Changing a minibinder against a Paracholeplasma molybdopterin oxidoreductase

Target sequence: MTKTMTCIRCPIGCQLMIHDNEITGNRCKRGYEYARQELSCPKRLVTTTTKTTSKLTPRLPVKTDDMIEKKYVFEVIDASRKIIVSPPINVGDVLIENLFGTGVNLISTKKIER

Starting binder sequence: SRFSRDFIEYLKDKLEEFIENVGSEGDLEQFIEELVEENEDEDFEELPYYFFEVMNENYHKLESFAEKLGIDVDDLWDKLDRFFYKVIFSR

A model of the two together, with the target as the first chain:
Amino acid sequence: MTKTMTCIRCPIGCQLMIHDNEITGNRCKRGYEYARQELSCPKRLVTTTTKTTSKLTPRLPVKTDDMIEKKYVFEVIDASRKIIVSPPINVGDVLIENLFGTGVNLISTKKIER
Amino acid sequence: SRFSRDFIEYLKDKLEEFIENVGSEGDLEQFIEELVEENEDEDFEELPYYFFEVMNENYHKLESFAEKLGIDVDDLWDKLDRFFYKVIFSR
């Protein structure tokens, strides 16, 4: 399969072409690495919220503790909506372990005491 | 951080303007589309985090707004969260 994209890693803006996992059009190693990252399994950090039992902080900000495959983003959001957490919560507390078998966890980014 | 205090105040102003002027659920996605478009130069992966922080600080206003739209506040929150990622990933 063939895909084209514009490299954004420098002002030159090389037009990259990817065919059967072969990358062309790059003028430097940064363009090559950019194209490979976009072609390989795209991954993202996901930030969202969970519901809490706290009246002071009804929604707890949470994130994935590592990058997760882009195809799971909405599933992370769905999973975060299915839990309700209770204070006390500390930064880094794991709220959901091993999301979808990926080894990525959902963690708190905020401390709430009550 | 990538977002200044002036940006947080901008988001608060946008949210308040939206709450005051929007009367239908259909306007929610358009609001998010406009917000993302206005901030194309930012790291969009962090934009939902800061917007949700602003939403959390205004939780009681959002409860009243959801009631005005005839939906549950949790549904409102879910819709806005999902619209953010829908719009960000459509780029």

The target is a molybdopterin oxidoreductase from Paracholeplasma, or possibly one domain of it. Helices 3 and 4 of the 91-residue binder face a site comprising the target's strand residues Thr47, Thr48 and Thr49, its hydrophobic helix residues Val73, Phe74 and Ile77, and its positively charged Arg44, Lys51, Arg59 and Arg81.

All structures and outcomes here are computed predictions, not measurements. Each step alters the template, meaning the best design so far. Residues belong to the binder unless marked as the target's.

The p.Glu45Asn variant is predicted to bind about as tightly as the template, which stays. Glu45 in helix 3 forms a salt bridge with target Arg44, whereas the shorter, neutral asparagine only grazes target Arg44, Leu45 and Thr47. The bridge therefore seems dispensable.

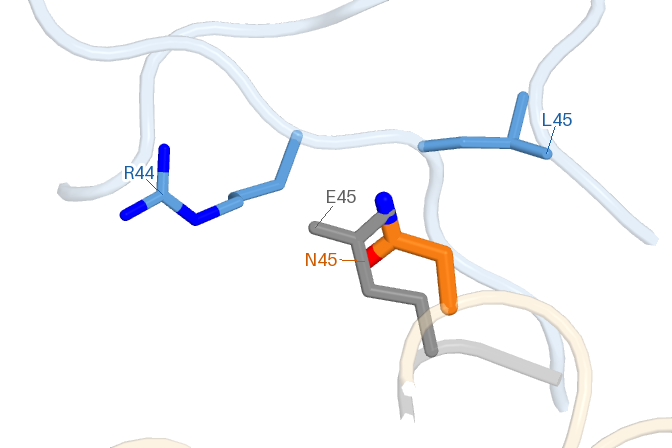
The p.Glu45Asn change, with the old side chain gray, the new one orange, and target Arg44 and Leu45 blue. These views use one predicted model apiece and draw its polar contacts as dashes; the description keeps to bonds found in a majority of the models.

For p.Lys86Ile, the computed effect on binding is unfavorable, and the change is dropped. Lys86 in helix 4 only brushes target Phe74, and the variant cannot be placed reliably on the target. The contacts do not explain this loss.

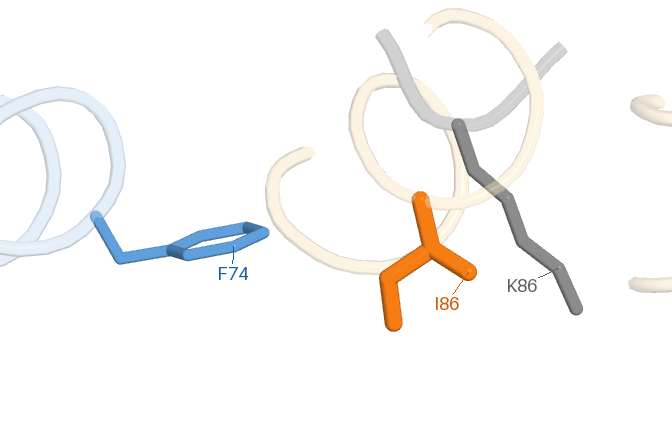
The p.Lys86Ile change beside target Phe74.

Combining p.Pro48Ala, p.Asp74Arg and p.Asp81Gln is likely a setback, so the template stands. In the template, Pro48 skims target Thr47, Asp74 forms salt bridges with target Lys51 and Arg59, and Asp81 hydrogen-bonds to target Thr48. The variant has no dependable pose. Arginine facing two positive groups could be repelled, but no change is isolated.

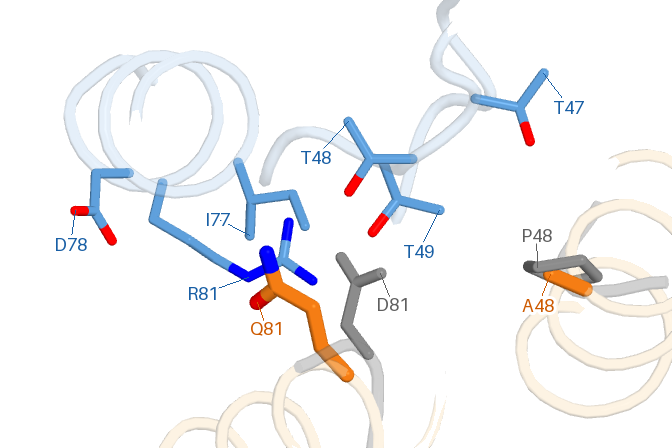
The p.Asp81Gln and p.Pro48Ala changes laid onto the template's pose, near target Thr47, Thr48 and Ile77.

When p.Asp74Leu, p.Asp78Glu and p.Phe89Tyr enter helix 4, the modelled complex is weaker, and they are discarded. Leucine cannot keep Asp74's salt bridges, glutamate lengthens the partner of target Arg81, and tyrosine adds a hydroxyl to a ring lying against target Arg44, Lys70 and Val73. With the new pose uncertain, any could be responsible.

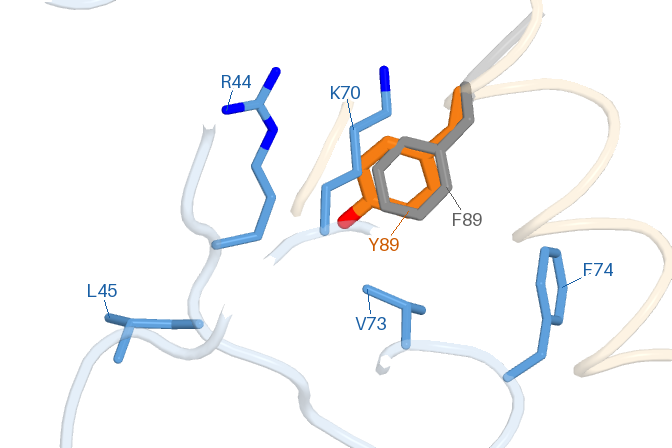
The p.Phe89Tyr change laid onto the template's pose, near target Arg44, Lys70 and Val73.

Following p.Asn56Asp, p.Lys61Arg and p.Phe89Leu, the complex is expected to be about equally stable, and none is kept. Position 56 loses its hydrogen bond to the backbone of target Arg59, while position 61 has no lasting contact either way. Leu89 trades target Arg44 for target Phe74. Elsewhere, Tyr85 gains target Val46, Phe52 leaves target Thr48, and Trp77 loses its hydrogen bond to target Thr49. Gains and losses may cancel.

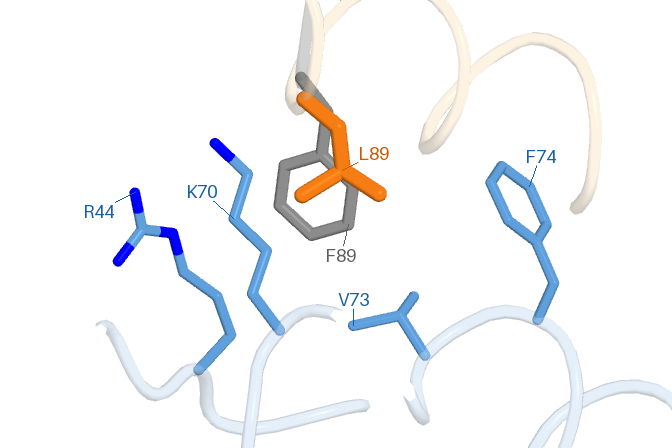
The p.Phe89Leu change among target Arg44, Lys70, Val73 and Phe74.

The change p.Pro48Met is predicted to enhance affinity and joins the template. Both side chains only skim target Thr47. Tyr85 gains packing with target Val46, while Tyr49 and Phe52 lose theirs with target Thr47 and Thr48, respectively, so the contacts offer no clear reason. Helix 3 may benefit from the backbone hydrogen-bond donor that proline lacks; the changes accompanying alanine earlier could have masked such a benefit.

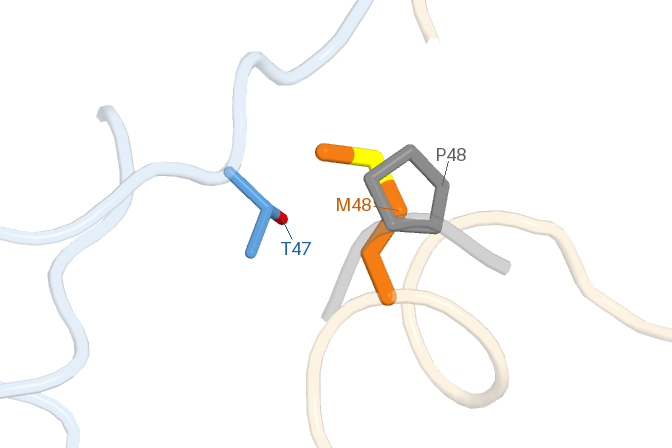
The p.Pro48Met change beside target Thr47.

The p.Tyr85His variant is modelled as binding about as tightly as the template, so tyrosine stays. Histidine gives up target Val46 but retains the hydrogen bond to the backbone of target Thr47 and the packing against target Val73, Phe74 and Ile77. A ring with a hydrogen-bond donor may be what matters.

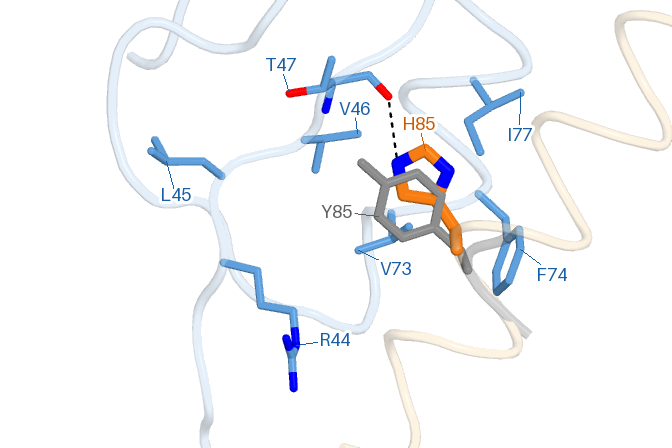
The p.Tyr85His change with target Val46, Thr47, Val73, Phe74 and Ile77.

For p.Glu45Gln, p.Tyr49Met and p.Arg82Leu together, the predicted effect on binding is unfavorable, and all are dropped. Gln45 adds hydrogen bonds to target Leu45 and Thr47, but Met49 loses the tyrosine's packing against target Pro61. Leu82 still meets target Phe74 and Ile77, yet cannot form arginine's salt bridge with target Asp78. Extra hydrogen bonds evidently do not guarantee a gain, though the cause is not isolated.

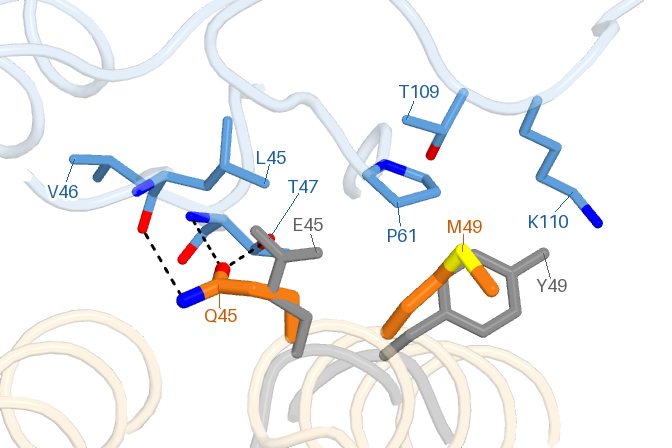
The p.Glu45Gln and p.Tyr49Met changes with target Leu45, Thr47, Pro61 and Thr109.

The change p.Glu45Thr is likely a wash and is not adopted. Glutamate in this template rests against target Leu45, while threonine rests against target Thr47. As with asparagine, losing the charge appears to cost little.

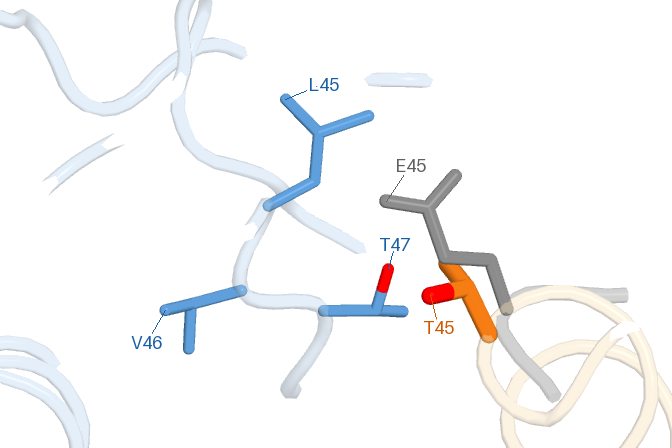
The p.Glu45Thr change beside target Leu45, Val46 and Thr47.

When p.Trp77Phe is introduced, the predicted complex is tighter, and this variant becomes the template. Tryptophan in helix 4 lies against target Thr49 and Arg59; phenylalanine keeps only the latter. The smaller ring may fit more comfortably, although the contacts alone do not explain the gain.

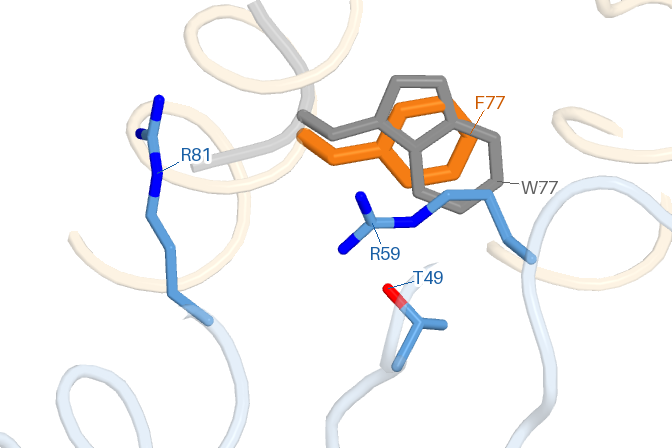
The p.Trp77Phe change with target Thr49, Arg59 and Arg81.

Following p.Tyr49Trp, the modelled complex is about equally stable, so the template holds. Tyr49 here only grazes target Thr109, whereas tryptophan hydrogen-bonds to it and leans on target Pro61. These additions bring no evident benefit.

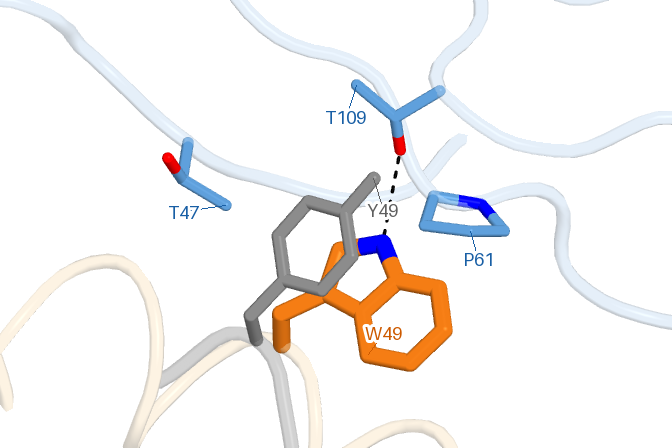
The p.Tyr49Trp change with target Thr47, Pro61 and Thr109.

On its own, p.Phe89Leu is predicted to roughly preserve affinity and is not carried forward. Leucine loses target Arg44 but still covers target Lys70, Val73 and Phe74, suggesting that hydrophobic bulk suffices without an aromatic ring.

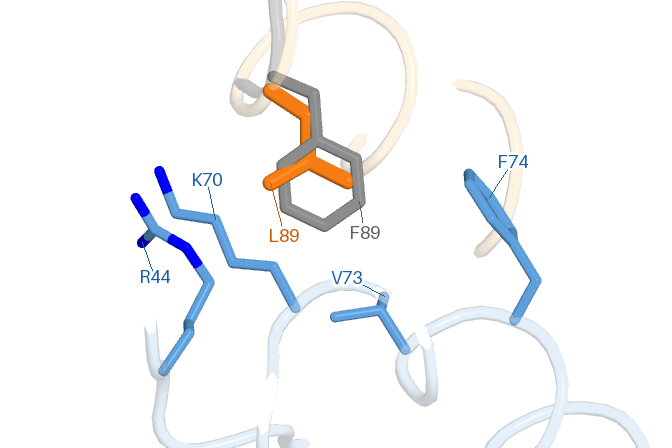
The p.Phe89Leu change near target Arg44, Lys70, Val73 and Phe74, with the template laid onto the new pose.

The p.Asp74Tyr variant is predicted to bind far less tightly than the template and is discarded. Tyrosine lies against target Lys51 and Arg59 but cannot replace aspartate's salt bridges to them. This single change points to a need for negative charge here, consistent with the setbacks involving arginine and leucine.

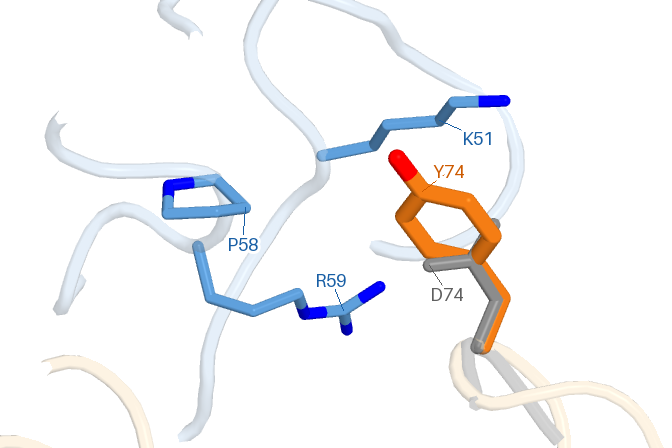
The p.Asp74Tyr change near target Lys51, Pro58 and Arg59, with the template laid onto the new pose.

For p.Arg82Trp, the computed effect on binding is unfavorable, and arginine stays. Tryptophan keeps target Phe74 but loses both the packing against target Ile77 and the salt bridge to target Asp78. The binder's own Asp78 gains a bridge to target Arg59, apparently too little to compensate. As the leucine variant also suggests, this spot seems to suit a long chain with a positive tip.

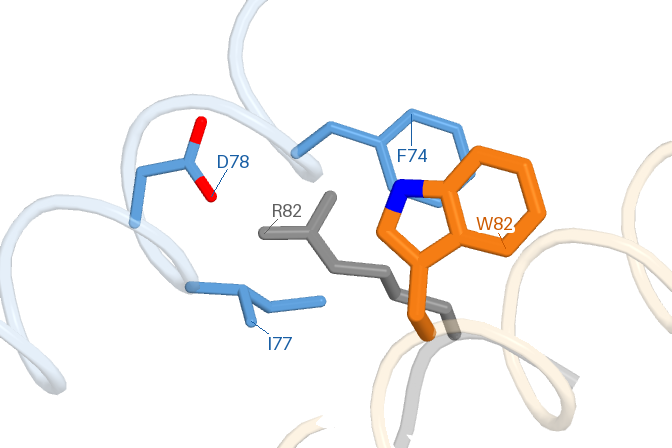
The p.Arg82Trp change with target Phe74, Ile77 and Asp78.

The change p.Asp81Ala is likely an improvement and enters the template. Aspartate hydrogen-bonds to target Thr48 and presses against target Ile77; alanine touches both only lightly, while Asp74 gains packing with target Arg59. Burying a charge beside a hydrophobic patch may cost more than the hydrogen bond repays, and alanine also favors helices. Neutral glutamine, tried earlier, is bulkier and comes with other changes, so it is no clean test.

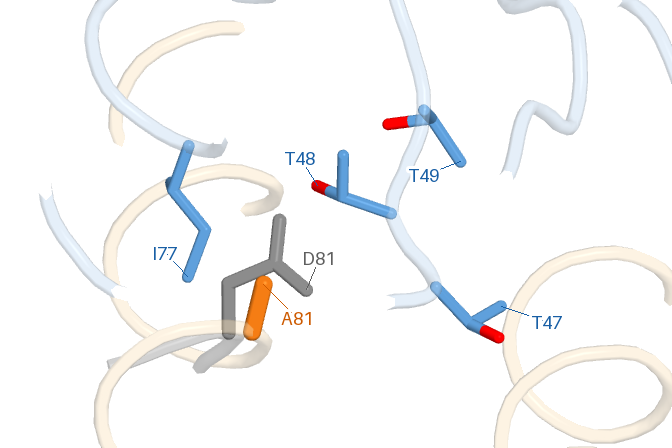
The p.Asp81Ala change with target Thr47, Thr48, Thr49 and Ile77.

When p.Glu53Val, p.Asn56Ile and p.Ile88Val are introduced, the predicted complex is tighter, and all are kept. Ile56 exchanges a hydrogen bond to the target backbone for broader packing across target Arg59, Leu60 and Pro61. Val53 loses glutamate's salt bridge to target Lys110, and Val88 loses a faint touch on target Arg44. Meanwhile, Glu45 gains hydrogen bonds to target Thr47. Isoleucine's nonpolar surface plausibly helps, but the credit belongs to the group.

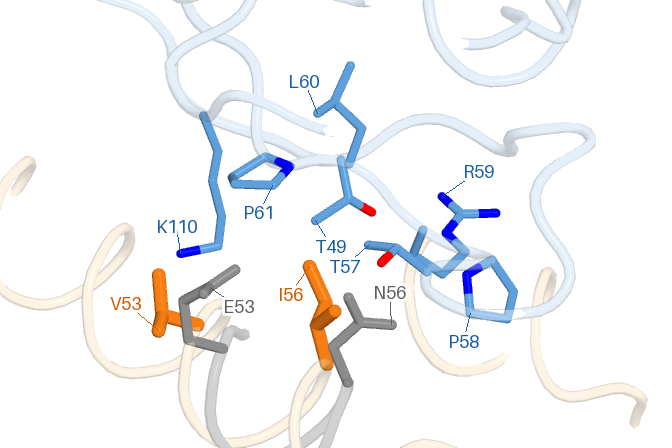
The p.Asn56Ile and p.Glu53Val changes with target Arg59, Leu60, Pro61 and Lys110.

The best design overall carries p.Pro48Met, p.Glu53Val, p.Asn56Ile, p.Trp77Phe, p.Asp81Ala and p.Ile88Val. It is predicted to be far better than the starting binder, and its interface is modelled with confidence.

Final binder sequence: SRFSRDFIEYLKDKLEEFIENVGSEGDLEQFIEELVEENEDEDFEELMYYFFVVMIENYHKLESFAEKLGIDVDDLFDKLARFFYKVVFSR

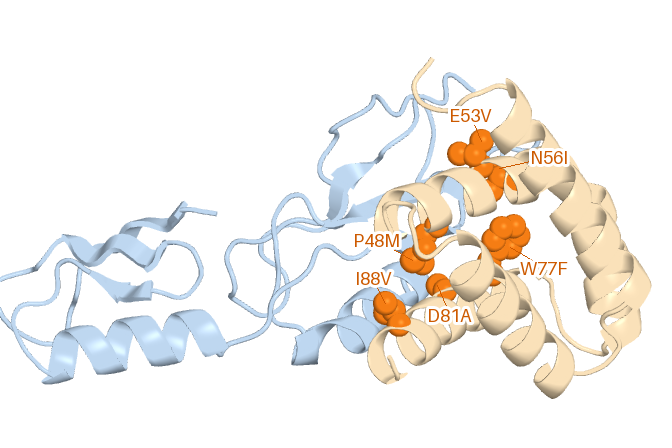
The final complex, with the target pale blue, the binder pale orange, and side chains that differ from the start as orange spheres.

Against this target, the predictions favor complementary charges on helix 4: Asp74 facing target Lys51 and Arg59, and Arg82 reaching target Asp78. They support covering the target's Val73 and Phe74 with a hydrogen-bonding ring at position 85, tyrosine or histidine, and a hydrophobic residue at 89, phenylalanine or leucine. They prefer phenylalanine to tryptophan at 77 and small, nonpolar alanine to aspartate at 81.

On helix 3, they favor methionine over proline at 48, and isoleucine at 56 when accompanied by Val53 and Val88. Position 45 tolerates small neutral polar residues, and 49 accepts tyrosine or tryptophan. The predictions argue against isoleucine at 86, against losing the positive charge at 82 and, most strongly, against replacing the negative charge at 74.